Q: The target is chloramphenicol acetyltransferase from an unclassified Loktanella: MIIKYLRRLRARRRQYRNVSKSAKLEWPVSPGGAIIKDRASIGRYTYLIRGTRVARGTTIGRFCTIATGVDIGPPEHPMDWMSVHSFQYNTGHFRDVPGYDKPRRIKHKSRPSTAIGHDVWIGTKVVVRRGVKVGDGAILGAGSFVNKDVPPHAIVGGIPALVIRYRFDAATIARFQRVKWWTLTPQEMDGITFNDVDAALDQIERIKAPAD

The starting antibody Fv is: VH: EVQLQESGPSLVKPSQTLSLTCSVTGDSITSGYWSWIRKFPGNKLEYMGYIYRSGRTYYHPSLKSRISITRDTSKNQHYLQLSSVTTEDTATYYCANPLGEYWGEGTLVTVSA VL: DIVLTQSPATLSVTPGDSVSLSCRASQSLWYFLHWYQQKSHESPRLLIKYADQRASGIPSRFSGSGSGTDFTLSINSVETEDFGMYFCQQNNNGHFTFGGGTKLEIK

Modelled complex:
């Protein structure tokens, strides 16, 4: 009994070891030991796996499935300055080296933070470029470099990632965007026929319909 | 190959109901979604609405009070009804399958006294 | 409602010219924009689906680009059979709308 309790406490601490204090996790979230940087925001029922990194300011929606080795929104360096090196705008890496802080630093503008929608599946070893927007229900194939926005319910893959196909036809995708099933909890979705898209969406709409 | 064919009257009087049939061969109307689109004089297109494979309908808001799209799955046909027509409803009416990969030939409907 | 604004309204060209037609959306469509051609006395014909995917049977001189709010249809080396009306159409957020069209005509 006490041994099982202590094991659960240690497992819980390991899950949150790399979560920034300023990150906002909408309970319940399973961080899984992933690195979650400052001011990142993660929606409920999303889970991540160890080896994954979520950059500062990143937003991730609800019900996402994020595999190991994923890098979401890594920082970028200037490509059109004299150098690509951070000495031009930062002192952090060589703070202890004499004279490194002597040149006046120039402020570097970053791309906006990356935004991941709801119900997104991110495969193993995916890199999502900083500033990319990923639509609800998208699938990012394992090993992909995602450097462009991904539409809702698109399946993308490759280096760089391209749309392989859409999960559903245009009318069905539009219906998902209206219905927004991810606003419900699993308890509220009891009895839904999850493996029949048309039936499931009909059932969700009935649950969400105003009472007469 | 999917084929669509519109049929119905070419002349309708103001205040009457315009009724058209779309006959589909080569695919079932119980899959995908099936649309009505019209082209006005002056080469403007309007997406009127569609019937989804489940039978659920979706209409352009400007037509919501006057439009009805229905179907008969046993005949593989879907139907457009537009009530209280005016001369501004004079157009060529098309039916189309998902994304308009296939269109009917279109039928000109004139609303005139 | 999502408004689609096509420009120019009319484009006069000589066969062999390359042209670009613009479609702007009042709000983001992601890639949910499609292009259609309509010649006189014919039904519309799907050219490009999902912003940049050529429909079956469409010649390679037609291509689409863009995302979000700004979309372009390009015709490389216009042929005499290409003259007619071009429409963009969106299917984001439930009800679908067309742009006002661009007429491609011989100079």
């Amino acid at each position: 009994m006490i041994i099982k309790y202590l094991r659960r406490l240690r497992a819980r601490r390991r899950q949150y070891r790399n979560v920034s204090k300023s990150a906002k996790l909408e309970w319940p979230v399973s961080p899984g030991g992933a690195i979650i940087k400052d001011r990142a925001s993660i929606g409920r029922y999303t889970y991540l796996i160890r080896g994954t990194r979520v950059a500062r300011g990143t937003t991730i929606g609800r019900f996402c499935t994020i595999a190991t080795g994923v890098d979401i929104g890594p920082p970028e360096h200037p490509m059109d300055w004299m150098s690509v090196h951070s000495f031009q705008y930062n002192t952090g890496h060589f703070r202890d080296v004499p004279g490194y802080d002597k040149p006046r630093r120039i402020k570097h503008k970053s791309r906006p933070s990356t935004a991941i929608g709801h119900d997104v599946w991110i495969g193993t070893k995916v890199v999502v470029r900083r500033g990319v927007k990923v639509g609800d229900g998208a699938i990012l194939g394992a090993g992909s470099f995602v450097n462009k926005d991904v539409p809702p319910h698109a399946i993308v893959g490759g280096i760089p990632a391209l749309v392989i196909r859409y999960r559903f036809d245009a009318a069905t995708i539009a219906r998902f965007q209206r219905v927004k099933w991810w606003t419900l909890t699993p308890q509220e979705m009891d009895g839904i026929t999850f493996n029949d898209v048309d039936a499931a969406l009909d059932q969700i709409e009935r649950i969400k319909a105003p009472a007469d | 190959e999917v084929q669509l064919q519109e049929s119905g009257p070419s002349l309708v009087k103001p205040s009457q109901t315009l009724s058209l049939t779309c006959s589909v061969t080569g695919d079932s109307i119980t899959s995908g979604y099936w649309s009505w689109i019209r082209k006005f004089p002056g080469n403007k297109l309007e997406y009127m609405g569609y019937i989804y494979r489940s039978g659920r309908t979706y209409y352009h808001p400007s037509l919501k009070s006057r439009i009805s799209i229905t179907r008969d799955t046993s005949k593989n046909q879907h139907y457009l009804q537009l009530s209280s027509v005016t001369t501004e409803d004079t157009a060529t009416y098309y039916c189309a399958n998902p994304l308009g990969e296939y269109w009917g030939e279109g039928t000109l409907v004139t609303v005139s006294a | 409602d999502i408004v689609l604004t096509q420009s120019p309204a009319t484009l006069s060209v000589t066969p062999g010219d390359s042209v670009s037609l613009s479609c702007r959306a009042s709000q983001s469509l992601w890639y949910f924009l499609h292009w259609y051609q309509q010649k006189s006395h014919e039904s519309p014909r799907l050219l490009i689906k999902y912003a940049d995917q050529r429909a079956s049977g469409i010649p390679s001189r037609f291509s689409g680009s863009g995302s979000g709010t700004d979309f372009t249809l390009s015709i490389n080396s216009v042929e005499t059979e290409d003259f007619g009306m071009y429409f963009c159409q969106q299917n984001n957020n439930g009800h679908f709308t067309f742009g006002g069209g661009t007429k491609l005509e011989i100079k």

A: All structures and binding outcomes here are computer predictions, not measurements.

Q: Numbering each chain sequentially, what does heavy-chain Tyr52Lys + light-chain Phe32Leu do?

A: The tyrosine rests on target Ala171 and hydrogen-bonds to Thr172 and Asp198; the phenylalanine covers target Pro151, Pro152, Tyr166 and Ile173. The calculation strongly disfavors this mutant. No reliable pose emerges, but losing one or both rings may remove important packing.

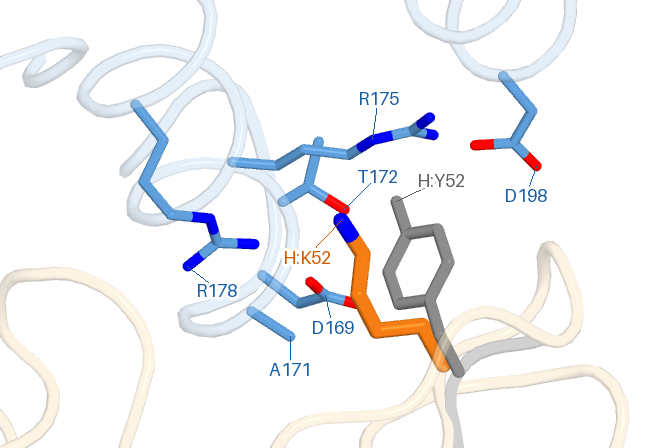
Heavy-chain Tyr52Lys is overlaid on the earlier pose near target Thr172 and Asp198, with the old side chain gray, the new orange and the target blue. The close-ups each come from a single predicted structure, whose polar contacts are dashed; the text goes by what most predictions agree on, which may be fewer bonds.

Q: What about light-chain Asn93Asp + Gly94Leu?

A: The asparagine grazes target Gln177 and Arg178, the glycine Ala174 and Arg178. This pair is favored and becomes the template for further swaps. Leucine lies against target Ala174, Arg175 and Arg178, probably filling empty space. Aspartate only brushes Ala174, though its charge may suit those arginines.

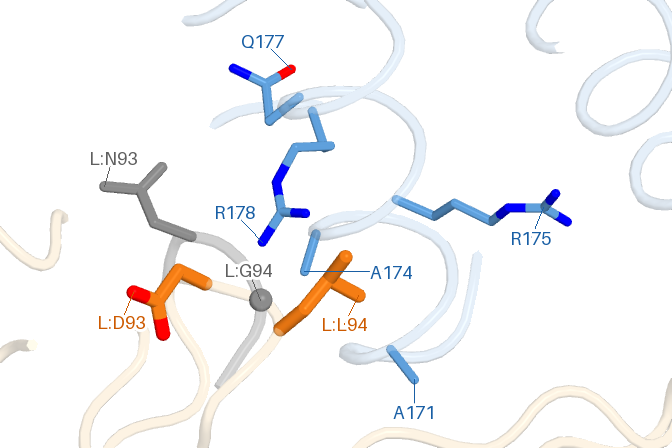
Light-chain Asn93Asp + Gly94Leu is shown with target Ala174, Arg175 and Arg178.

Q: And heavy-chain Leu99Ile + light-chain Asp52Ser + Asp93Asn?

A: Of these, only light-chain Asp93 reaches the target, lightly, at Ala174. The mutant is heavily disfavored. Contacts hardly change and do not explain why, though the lost negative charge may matter.

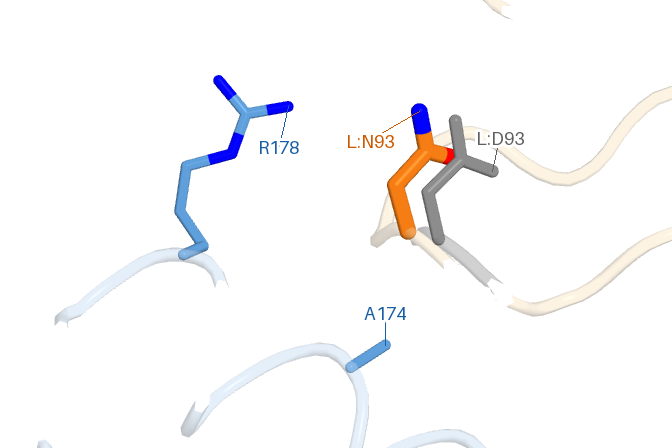
Light-chain Asp93Asn appears beside target Ala174 and Arg178.

Q: How does heavy-chain Gly32Gln + Leu99Asn + light-chain His95Pro fare?

A: Glycine skims target Asp169, histidine skims Arg178, and leucine has no steady partner. The calculation disfavors the combination. Glutamine and proline make no lasting contact, while asparagine just reaches target Asp169 and Ala170. Heavy-chain Tyr50 and Tyr52 leave target Ala171, a loss that may outweigh new contacts with target Asp202.

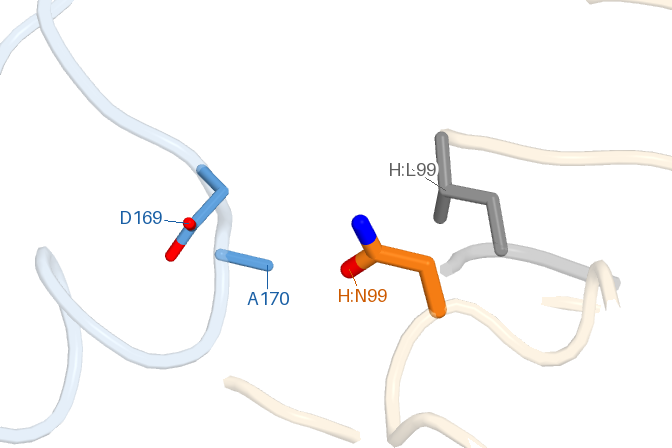
Heavy-chain Leu99Asn is drawn with target Asp169 and Ala170.

Q: What happens with heavy-chain Tyr33Leu + Arg56Lys?

A: Tyrosine sits against target Asp169 and Ala171; arginine forms salt bridges with target Asp202 and Glu205. This mutant is disfavored by a wide margin. Leucine scarcely reaches Ala171, and lysine keeps only the Glu205 bridge. Either the broad ring or arginine's forked, charged tip could be what is missed.

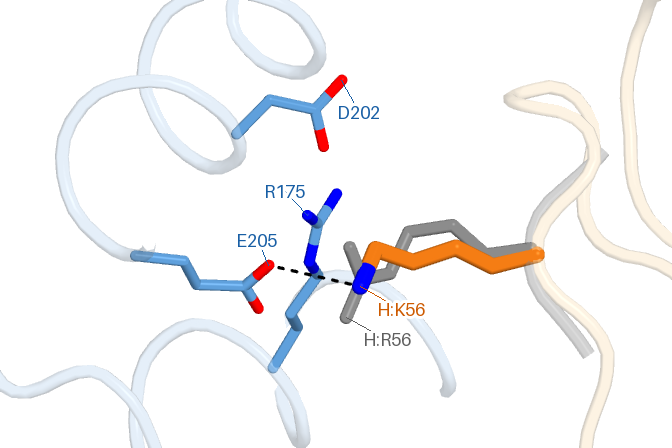
Heavy-chain Arg56Lys is shown with target Arg175, Asp202 and Glu205.

Q: And heavy-chain Tyr52His + light-chain Trp30Val?

A: Tyrosine hydrogen-bonds to target Thr172 and Asp198, while tryptophan spreads over target Lys133, Gly135 and Asp149 through Pro152. The pair is strongly disfavored. Histidine bonds to target Asp169 and Thr172, but valine merely grazes Pro152, and light-chain Phe32 loses some packing too. Valine is probably too small for this broad surface.

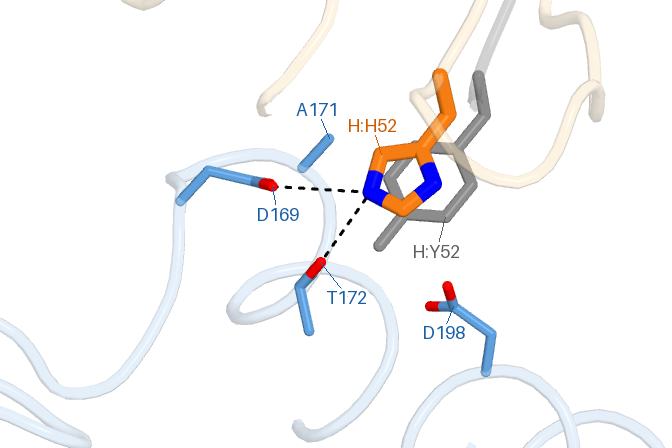
Heavy-chain Tyr52His appears among target Asp169, Thr172 and Asp198.

Q: What of light-chain Tyr31Lys + His95Asp?

A: Tyrosine leans on target Pro151, and histidine lightly touches Arg178. The calculation favors this mutant, so both swaps join the template. Lysine preserves the proline contact, while aspartate forms a salt bridge with target Arg178. That charge pairing is a plausible cause, although neither swap is tested alone.

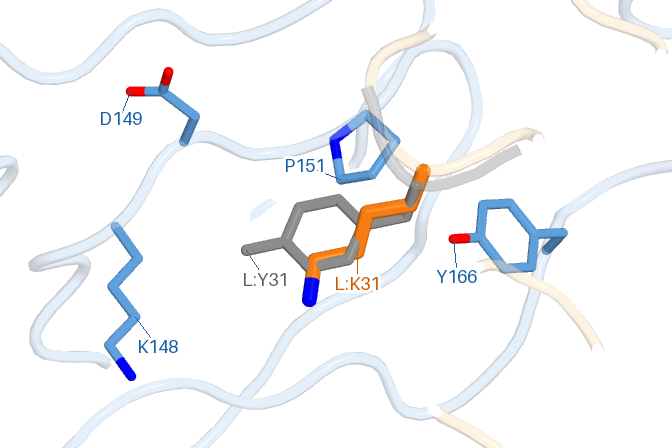
Light-chain Tyr31Lys is drawn with target Asp149 and Pro151.

Q: How about heavy-chain Tyr33Arg + light-chain Asn91Tyr + Leu94Tyr?

A: Tyrosine covers target Asp169 through Ala171, asparagine meets Ala170, and leucine meets Ala174, Arg175 and Arg178. The result is sharply disfavored, with no trustworthy pose to interpret. The new rings might crowd this target helix, or its arginines might repel the added one.

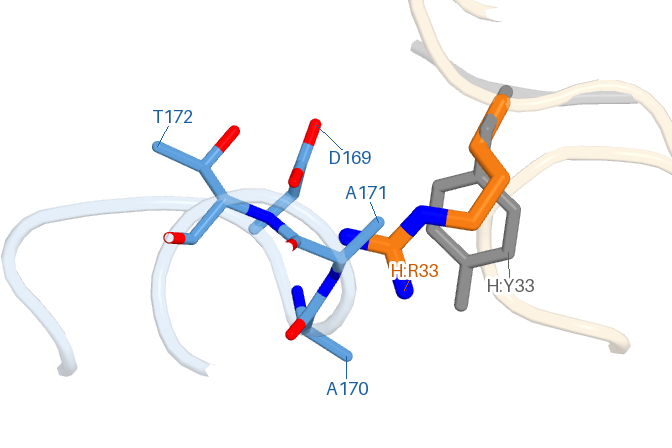
Heavy-chain Tyr33Arg is overlaid on the earlier pose beside target Asp169 through Thr172.

Q: And heavy-chain Leu99Asn + light-chain Tyr50Phe + Asn91Ser?

A: Leucine brushes target Ala170, asparagine presses against it, and tyrosine lies on target Tyr166. This set is favored and becomes the template. Heavy-chain Asn99 hydrogen-bonds to target Asp169 and the backbone of Ala170 and Ala171. Light-chain Phe50 adds packing against target Ala170 and Ile173, the serine touches only lightly, and heavy-chain Tyr33 now bonds to target Arg175 and Asp198.

Asparagine suits the exposed backbone at a helix's start. Yet the same swap appears in an earlier disfavored mutant, so any benefit probably depends on its neighbors, perhaps on room left by the smaller serine.

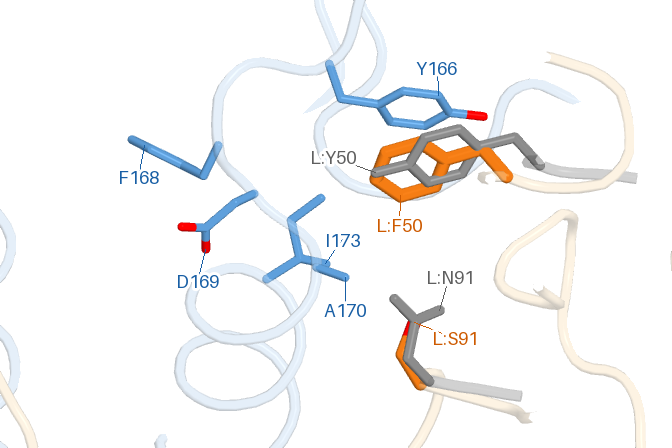
Light-chain Tyr50Phe + Asn91Ser is shown with target Tyr166, Ala170 and Ile173.

Q: What does heavy-chain Arg53Lys + light-chain Phe32Trp do?

A: Arginine forms a salt bridge with target Asp198; phenylalanine nestles among target Pro151, Pro152, Tyr166 and Ile173. The calculation disfavors the pair. Lysine loses the bridge, and tryptophan trades Pro151 for a hydrogen bond to target Gln177. Light-chain Trp30 also leaves target Lys133, suggesting that the larger ring disturbs its neighbors.

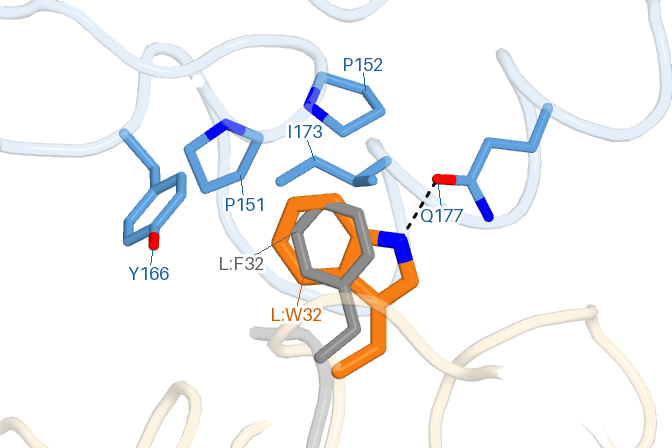
Light-chain Phe32Trp appears with target Pro151, Ile173 and Gln177.

Q: And heavy-chain Tyr33Lys + light-chain Phe32Trp?

A: Tyrosine contacts target Ala171 and bonds to Arg175 and Asp198; phenylalanine occupies the same hydrophobic patch. This mutant is strongly disfavored, even though lysine bridges to target Asp169 and Asp198 and tryptophan bonds to Gln177. Heavy-chain Asn99 loses hydrogen bonds, and the new polar contacts may not repay that or the missing tyrosine ring.

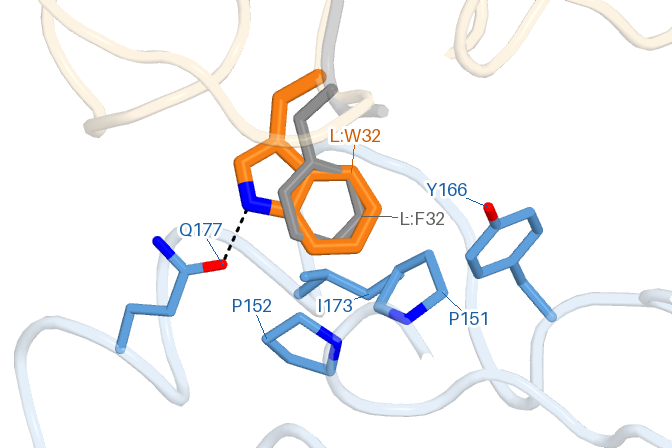
Light-chain Phe32Trp is drawn among target Pro152, Tyr166 and Gln177.

Q: What about heavy-chain Tyr52Phe + light-chain Phe50Trp?

A: Tyrosine now rests on target Arg175, and phenylalanine on Tyr166, Ala170 and Ile173. The calculation is essentially indifferent, so the template stays. Both new rings keep those contacts, and tryptophan adds target Asp169, perhaps offsetting hydrogen bonds lost by heavy-chain Asn99.

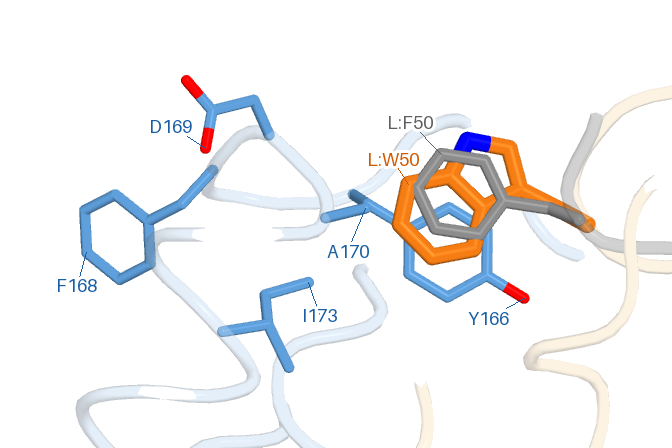
Light-chain Phe50Trp is shown with target Tyr166, Asp169 and Ile173.

Q: How does heavy-chain Arg56Ser + light-chain Phe50Tyr fare?

A: Arginine pairs with target Asp202 and Glu205 but lies near the like charges of Arg175 and Arg206. Phenylalanine spans target Tyr166, Ala170 and Ile173. The mutant comes out about level, leaving the template unchanged. Serine hydrogen-bonds to Asp202, and tyrosine retains only Tyr166. Relief from repulsion may balance the lost contacts.

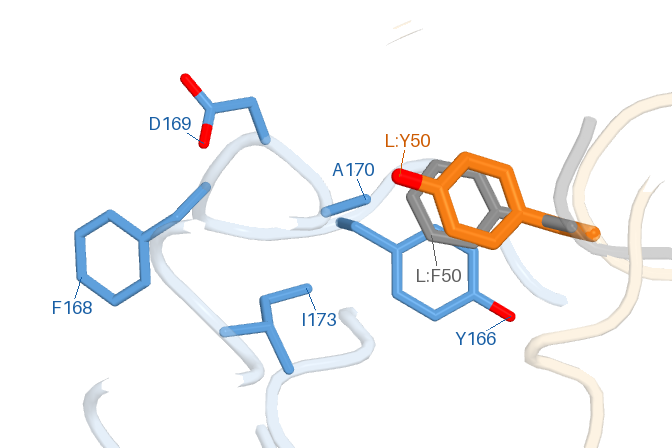
Light-chain Phe50Tyr appears beside target Tyr166, Ala170 and Ile173.

Q: And heavy-chain Tyr58Phe + light-chain Phe50Leu?

A: Tyrosine hydrogen-bonds to target Arg178, while phenylalanine again covers Tyr166, Ala170 and Ile173. This pair is disfavored. Lacking a hydroxyl, the heavy-chain ring loses its bond and leans on target Arg175, while leucine reaches only Tyr166. Either loss could contribute.

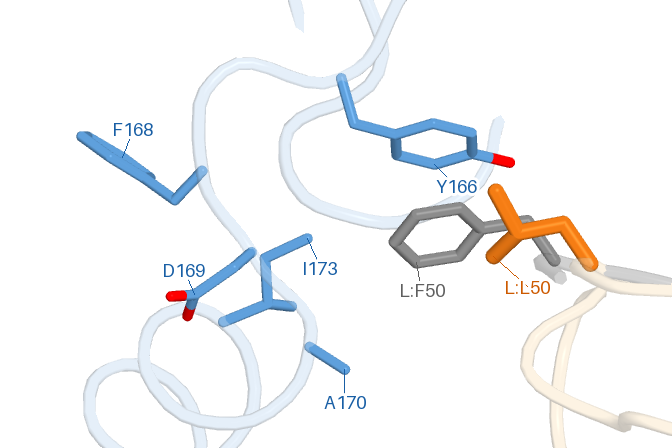
Light-chain Phe50Leu is drawn with target Tyr166, Ala170 and Ile173.

Q: Which design is best overall?

A: It carries heavy-chain Leu99Asn + light-chain Tyr31Lys + Tyr50Phe + Asn91Ser + Asn93Asp + Gly94Leu + His95Asp. The calculation strongly favors it over the start and models its interface confidently.

Its sequence is: VH: EVQLQESGPSLVKPSQTLSLTCSVTGDSITSGYWSWIRKFPGNKLEYMGYIYRSGRTYYHPSLKSRISITRDTSKNQHYLQLSSVTTEDTATYYCANPNGEYWGEGTLVTVSA VL: DIVLTQSPATLSVTPGDSVSLSCRASQSLWKFLHWYQQKSHESPRLLIKFADQRASGIPSRFSGSGSGTDFTLSINSVETEDFGMYFCQQSNDLDFTFGGGTKLEIK

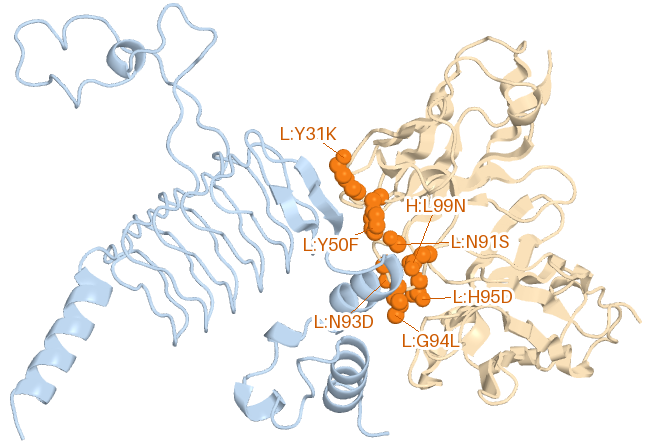
The whole final complex shows the target in pale blue and the binder in pale orange, with changed side chains as orange spheres.

Q: What does this target want from a binder?

A: The predictions favor aromatic cover from the light chain: Trp30 and Phe32 around target Pro151 and Pro152, and a ring at position 50 against target Tyr166. Along the target helix, they favor light-chain Leu94 on Ala174, with acidic light-chain Asp93 and Asp95 both ultimately pairing with target Arg178.

On the heavy chain, they favor Asn99 bonding at the helix's start, in company with a small light-chain Ser91, and rings at 33 and 52 against target Arg175. Heavy-chain Arg53 pairs with target Asp198, and heavy-chain Tyr58 bonds to target Arg178, while heavy-chain position 56 appears able to accept serine.

Because the swaps come in groups, individual roles remain inferences. Still, the predictions argue against replacing the central rings with aliphatic or charged side chains, removing light-chain acids, or adding bulk at light-chain 32 and 91, even when that brings a new hydrogen bond.